# Mutating a nanobody against a Fis family transcriptional regulator

The starting design is a 120-residue nanobody modelled against a Fis family transcriptional regulator from Gammaproteobacteria. All structures and binding outcomes here come from computation, and none from measurement.

Target sequence: MKKSEKKINNQLLKALTEACEASLERFDGFVWLTHFVNYSHFPDSLSVVCIFDTNRQLDNLRHSDNAGSMAQLIKQTLSAQGIEIKDINKHIRFDTEEACKKENAGKWNLRFNQRSAYH

Starting nanobody: EVQLVESGGGLVQPGGSLTLSCAASGSTSGIYWMAWYRQAPGKKRELVAGITSDGVAVYMDSVKGRFTISRDNAKNSVYLQMNSLRAEDTAVYYCAASEFPLLGGRGGYWGQGTLVTVSS

Predicted starting complex, target first:
Amino acid sequence: MKKSEKKINNQLLKALTEACEASLERFDGFVWLTHFVNYSHFPDSLSVVCIFDTNRQLDNLRHSDNAGSMAQLIKQTLSAQGIEIKDINKHIRFDTEEACKKENAGKWNLRFNQRSAYH
Amino acid sequence: EVQLVESGGGLVQPGGSLTLSCAASGSTSGIYWMAWYRQAPGKKRELVAGITSDGVAVYMDSVKGRFTISRDNAKNSVYLQMNSLRAEDTAVYYCAASEFPLLGGRGGYWGQGTLVTVSS
């Protein structure tokens, strides 16, 4: 990993750790988040995947002001680490433990490899 | 199938130091993220420090400058050096490991925990 890529990874991990901890406090059903990045196309390639426990809880978030609040939280934590994202909504994806259990026997590595097929 | 075993917890006076160790065994080839979480009585489990296989570490604000996370990829082990311990550091400390960065209170592999008590 190049020195510049290691710096970006450090910034991402610090920002998204804070966003994850804040989201656990604020959004019913939120469980965890992770990210994927291709450093050759950063920041456009940044994908933040937010995982909720049930499909109902995610649907509640999507039909409320909380979806926008979560997006702004993530944007703000990234900005605090020097990562400016123009349109954060293009970088946020959602999924559920319920869907992963039903469709992939709970195996997130399998599901993430198939992500484009579901979202 | 990853098993995590923590060690190094115990009773220590305020201002003291402890080193926590955690070893992963089993199907460890996919582990990217290793971390320490803690849970005090009546409180939610919280991330203390995490480290990637590339050596990128993050810390919660209250432990920065006092705690140091390190990792030995060859031994599939993660360590937490805790210095300048305070009463509020009293908790059960859990080792966690995952193929993906950043875990909340679910997902990944978790140890059974090791108790750290900071008291005079």

Numbering is sequential along each chain and follows no antibody scheme. The binder's CDR1 residue Y32 hydrogen-bonds to target N9. Along the same target helix, CDR2 residues V56 and V58 cover N10, L13 and K14, while framework L47 meets T17.

In CDR3, F100 sits among target W32, F36, W108, N109 and F112. Binder P101 rests on target H35 and makes a backbone hydrogen bond to T34, and binder R106 lies against target V31.

## Variant 1

The mutations are Y to S at position 32, L to Y at position 103 and G to R at position 105. Y32 bonds to target N9, L103 grazes target C20 and W32, and G105 grazes target V31.

The set is computed to be about neutral, so the starting design remains the running best. Y103 lodges between the target's helix and strand, hydrogen-bonding to L33 and H35, and R105 reaches target L24. Losing the N9 bond and bringing binder K64 near the similarly charged target K14 may offset these gains.

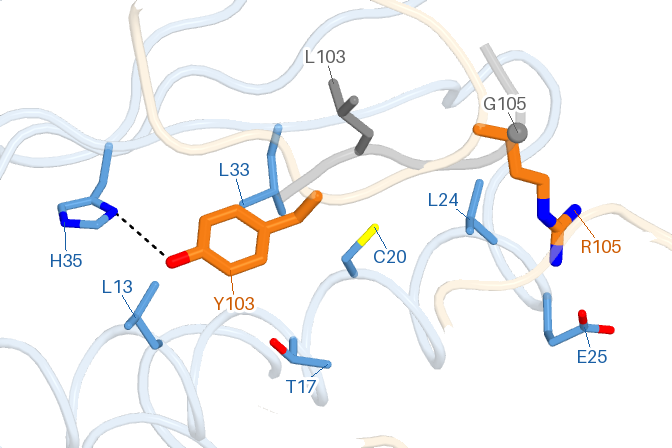
L to Y at position 103 and G to R at position 105 near target L24, L33 and H35, with old side chains gray, new ones orange and target residues blue. In every panel, a dashed line is a polar contact in that particular model; only those that persist from model to model count as bonds in the text.

## Variant 2

V to I at position 56 comes with R to Y at position 106. V56 touches target N10 and L13, and R106 touches target V31.

The pair is computed to be favorable and becomes the running best. I56 extends its reach to target K6 and N9, while Y106 stays on V31. Isoleucine's extra carbon plausibly covers the helix better, though either mutation could be responsible.

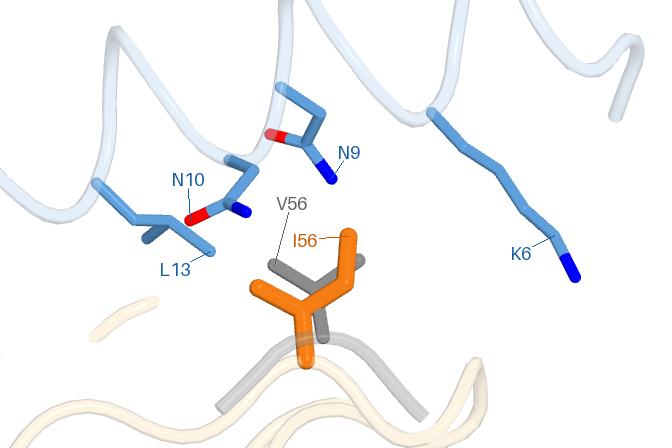
V to I at position 56, beside target K6, N9, N10 and L13.

## Variant 3

This variant carries Y to R at position 32 and E to R at position 99. Y32 bonds to target N9, and E99 leans on target N109.

It is computed to be strongly unfavorable and is dropped. No reliable binding pose emerges, so contacts cannot explain the result.

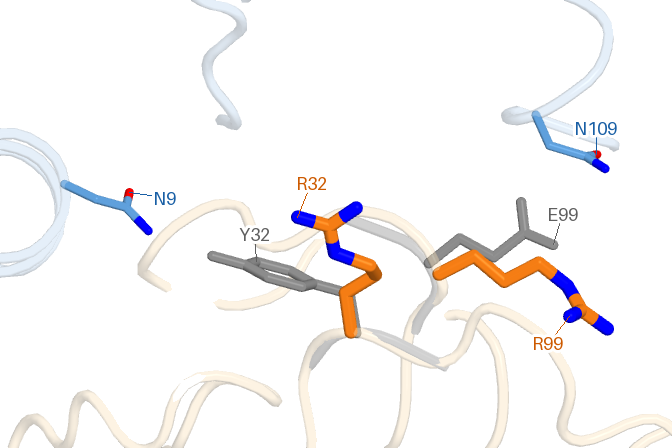
E to R at position 99 and Y to R at position 32, overlaid on the earlier pose near target N9 and N109.

## Variant 4

CDR3 receives E to S at position 99, P to Y at position 101 and G to K at position 104. E99 meets target N109, P101 contacts target L13 and T34, and G104 brushes target V31 and W32.

The computed outcome is strongly unfavorable, and variant 2 stands. Again the binder cannot be placed reliably. Both this variant and the previous one remove E99, which might support the loop's shape.

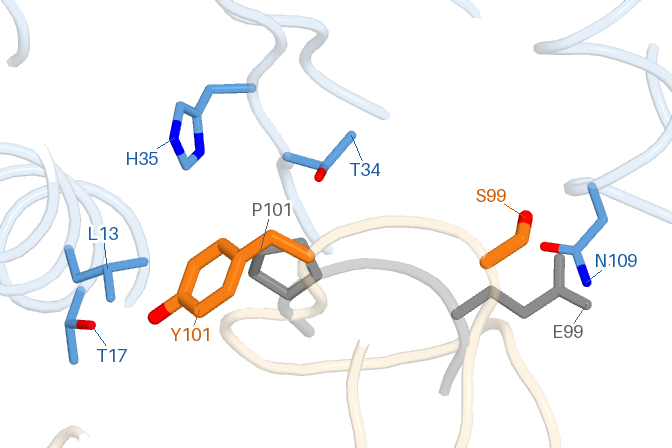
P to Y at position 101 and E to S at position 99, with target L13, T34 and N109.

## Variant 5

The mutations are P to F at position 101, L to A at position 103 and G to P at position 104. P101 contacts target L13 and T34, L103 skims target W32, and G104 skims target V31 and W32.

Together they are computed to be favorable, giving a new running best. F101 keeps the backbone bond to T34 and lies against target L13 and H35. A103 and P104 settle on W32 and binder L102 reaches target C20, although Y32 loses its bond. Phenylalanine may fill the space between helix and strand while proline stiffens the loop, but neither effect is isolated.

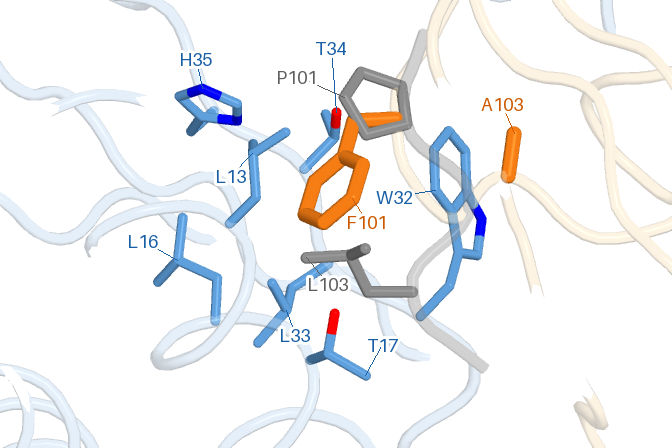
P to F at position 101 and L to A at position 103, near target L13, W32 and H35.

## Variant 6

Next come D to T at position 54, I to R at position 56 and E to L at position 99. D54 hydrogen-bonds to target N9, I56 covers target N10 and L13, and E99 grazes target N109.

This set is computed to be strongly unfavorable and is discarded. The binder adopts a different pose, with T54 bonded to target E21, R56 salt-bridged to target E25 and the L99 backbone bonded to target T34. These polar links apparently cannot replace the earlier fit.

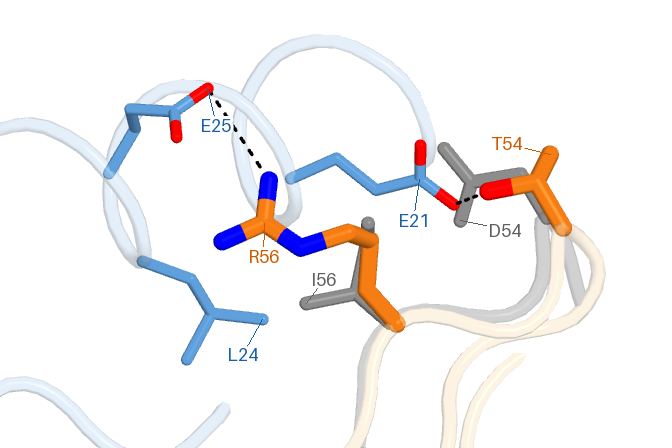
I to R at position 56 and D to T at position 54 near target E21 and E25, with the old binder overlaid on the new pose.

## Variant 7

This variant combines T to A at position 52, V to A at position 58 and L to F at position 102. T52 brushes target L13, V58 spans target L13, K14 and T17, and L102 touches target C20 and L33.

The result is computed to be strongly unfavorable, leaving variant 5 in place. A58 and F102 keep only glancing contacts, and binder P104 leaves target W32. Alanine is probably too short to cover the helix, and phenylalanine may be too bulky at 102.

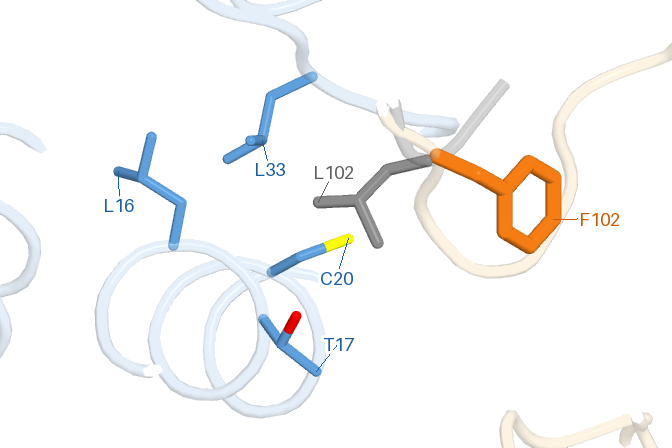
L to F at position 102, near target C20 and L33.

## Variant 8

A to T at position 57 accompanies two reversions, F to P at position 101 and Y to R at position 106. A57 grazes target K14, F101 contacts target L13, T34 and H35, and Y106 now rests on target E97.

The combination is computed to be unfavorable and is not kept. T57 and R106 retain their predecessors' partners, but P101 loses H35 and binder V58 loses target T17. The missing ring at 101 is a plausible contributor.

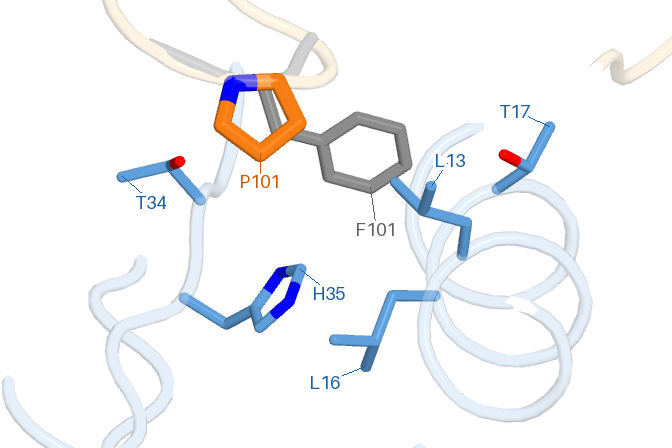
F to P at position 101, beside target L13, T34 and H35.

## Variant 9

The mutations are I to P at position 56, V to M at position 58 and F to R at position 101. All three old residues share target L13, with I56 also on target N10, V58 on K14 and T17, and F101 on T34 and H35.

Their computed effect is strongly unfavorable, so variant 5 stays. The pose shifts: P56 only skims target N9, M58 loses T17, and R101 keeps H35 without L13 or the T34 bond. A charged side chain likely suits this largely nonpolar site poorly, and proline may distort CDR2.

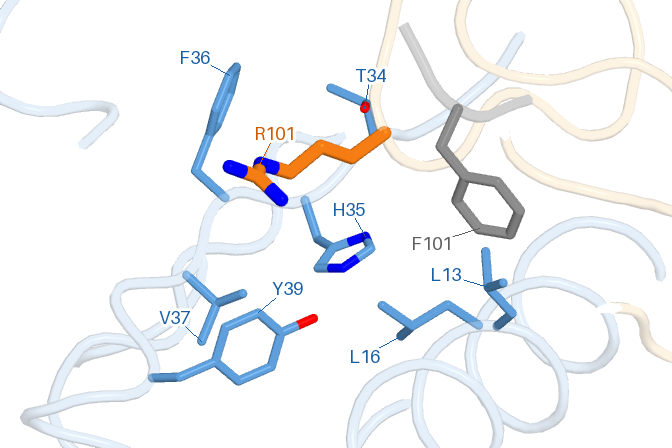
F to R at position 101, with target L13, T34, H35 and Y39.

## Variant 10

Here I to T at position 56 joins A to Q at position 57 and F to L at position 100. I56 covers target N10 and L13, A57 brushes target K14, and F100 nestles among target W32, F36, W108, N109 and F112.

The variant is computed to be unfavorable and is set aside. L100 retains only F36 and F112, T56 only L13, and Q57 has no stable partner. Leucine probably fills this aromatic pocket less well than a ring does.

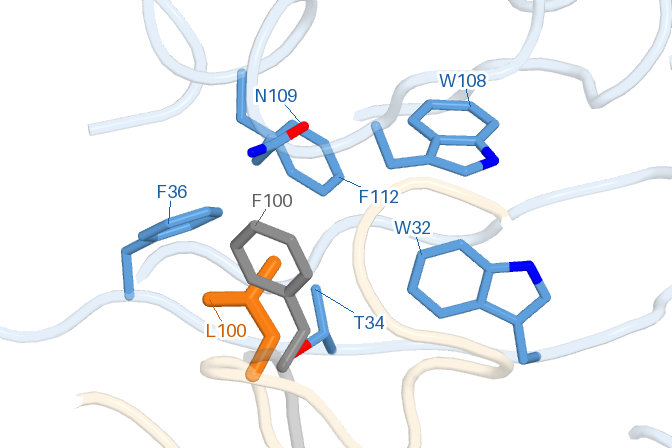
F to L at position 100, among target W32, F36, W108 and F112.

## Variant 11

The mutations are A to T at position 57, L to G at position 102 and G to L at position 105. A57 grazes target K14, L102 touches target C20 and L33, and G105 has no lasting contact.

This set is computed to be favorable and becomes the running best. L105 lies against target V31 and E97, making a backbone hydrogen bond to the latter. Binder P104 gains target W108 and Y32 regains target N9, while G102 makes little contact and F100 loses target F36. Glycine's flexibility may let the loop seat the new leucine. T57 still only grazes K14.

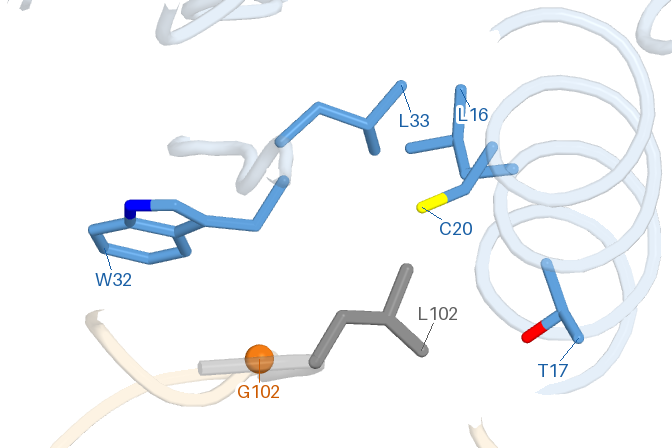
L to G at position 102, near target C20, W32 and L33.

## Variant 12

I to N at position 56 is paired with F to W at position 101. I56 covers target K6, N9, N10 and L13, and F101 contacts target L13, L16, T34 and H35.

The pair is computed to be strongly unfavorable, and variant 11 stands. N56 loses K6 and N9, whereas W101 adds target T17 and L33 along with new hydrogen bonds. Contacts alone do not explain so large a drop. Polarity at 56 or crowding at 101 could contribute.

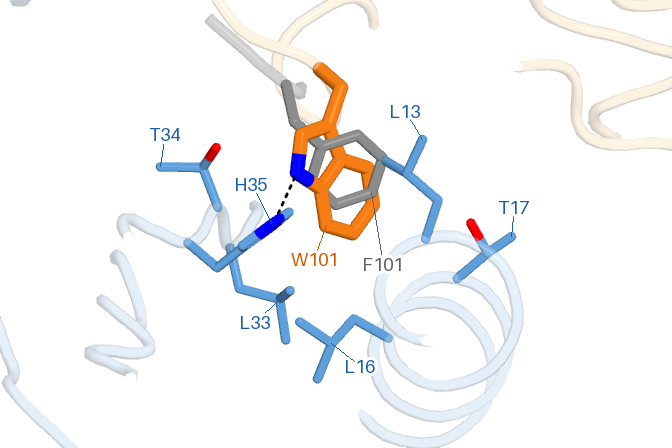
F to W at position 101, among target L13, T17, L33 and H35.

## Variant 13

This variant carries I to Q at position 56 and P to W at position 104. I56 lies along the target helix from K6 to L13, and P104 rests on target W32 and W108.

It is computed to be strongly unfavorable and is dropped. Q56 hydrogen-bonds to target K6, N9 and N10 but loses L13. W104 trades W108 for target T17 and C20, and binder L105 loses its bond to target E97. The new bonds may not repay the cost of stripping water from glutamine, and tryptophan may unsettle the loop.

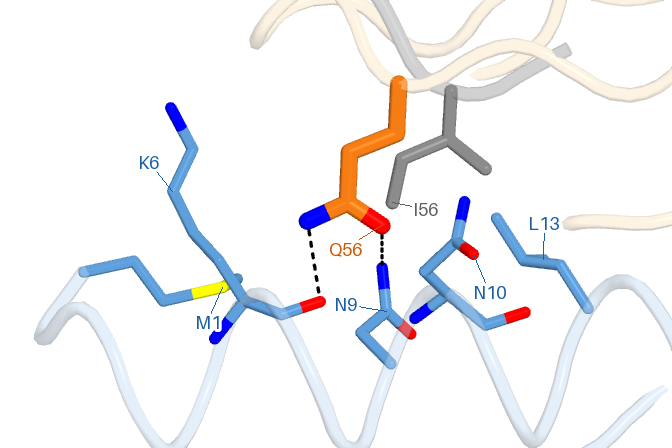
I to Q at position 56, beside target K6, N9, N10 and L13.

## Variant 14

The mutations are Y to I at position 32, V to I at position 58 and F to Y at position 101. Y32 bonds to target N9, V58 spans target L13, K14 and T17, and F101 contacts target L13, L16, T34 and H35.

The computed outcome is unfavorable, so the running best is unchanged. I32 loses contact, I58 matches valine's partners, and Y101 bonds to N9 but leaves L16. Its hydroxyl may draw the ring out of its nonpolar seat.

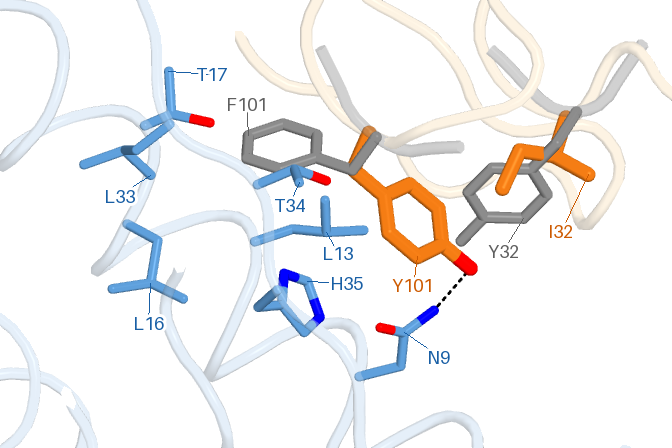
F to Y at position 101 and Y to I at position 32, near target N9, L13 and L16.

## Variant 15

Three residues revert: F to P at position 101, L to G at position 105 and Y to R at position 106. F101 bridges the target's helix and strand, L105 touches target V31 and E97, and Y106 also meets E97.

The set is computed to be strongly unfavorable and is discarded. In a shifted pose, P101 and G105 make only faint contact, and binder P104 leaves target W32 and W108. R106 bonds to the target V31 backbone and framework R45 forms a salt bridge with target E21, apparently too little to replace the lost packing.

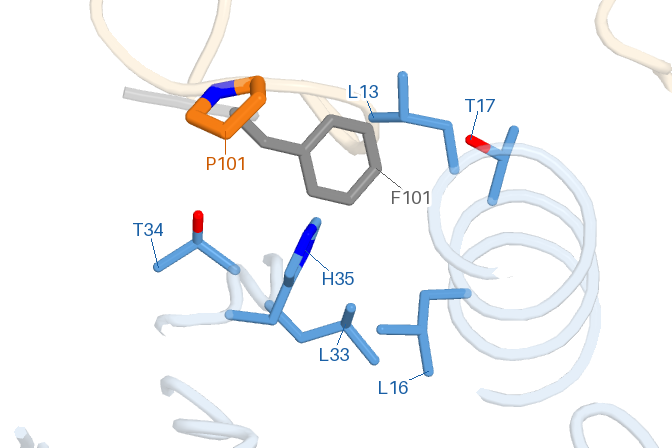
F to P at position 101, with target L13, L16, T34 and H35.

## Variant 16

F to P at position 101 now accompanies P to G at position 104 and Y to K at position 106. F101 contacts target L13, L16, T34 and H35, P104 meets target W32 and W108, and Y106 touches target E97.

These mutations are computed to be strongly unfavorable, and variant 11 stays. The pose shifts: P101 keeps the T34 bond but loses L16, G104 only skims the surface, and K106 moves to target V31. The unchanged L105 loses V31 and its E97 bond, suggesting that these CDR3 residues position one another.

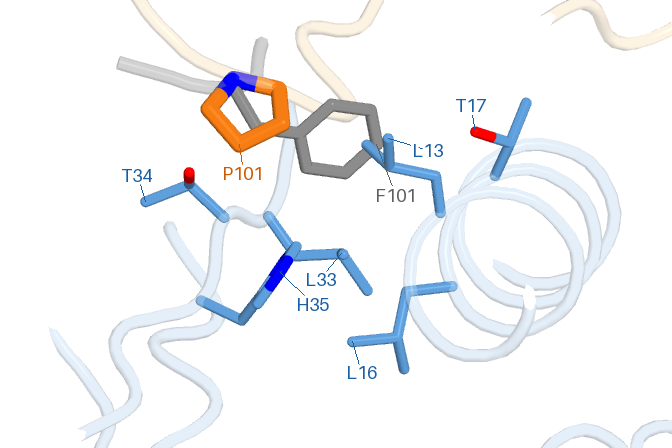
F to P at position 101, near target L13, L16, T34 and H35.

## The final design

The overall best is variant 11, which also carries the mutations of variants 2 and 5. It is computed to be far more favorable than the start, and its interface is predicted with confidence.

Final nanobody: EVQLVESGGGLVQPGGSLTLSCAASGSTSGIYWMAWYRQAPGKKRELVAGITSDGITVYMDSVKGRFTISRDNAKNSVYLQMNSLRAEDTAVYYCAASEFFGAPLYGGYWGQGTLVTVSS

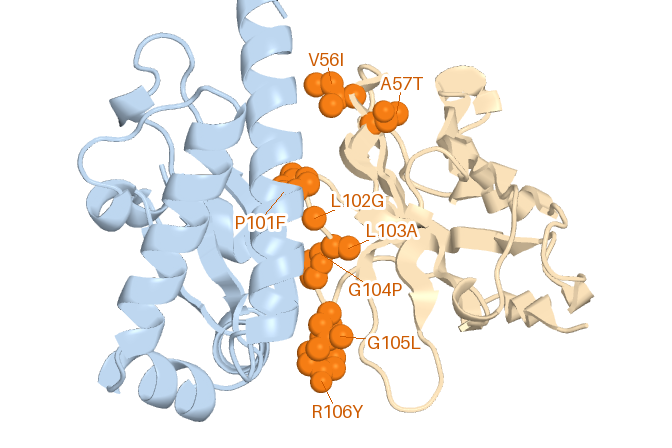
The whole final complex, with the target pale blue, the binder pale orange and side chains that differ from the start as orange spheres.

## What this target wants from a binder

Every variant changes several residues, so preferences at single positions are inferences. The predictions favor a largely nonpolar CDR3, with F100 in the target's aromatic pocket of W32, W108 and F112, and F101 between target L13, L16 and H35, its backbone bonded to T34. They also favor small residues at 102 and 103, P104 against the target's tryptophans, L105 on target V31 and E97, and Y106 beside E97.

Along the target helix around L13, the predictions favor branched nonpolar side chains, namely binder I56 and V58. The bond from binder Y32 to target N9 seems less essential, since variant 5 improves without it.

The predictions argue against polar residues or proline at 56, alanine at 58, replacing E99 or either phenylalanine, and large side chains at 104. Added hydrogen bonds and salt bridges do not improve predicted binding in the variants that trade nonpolar packing for them.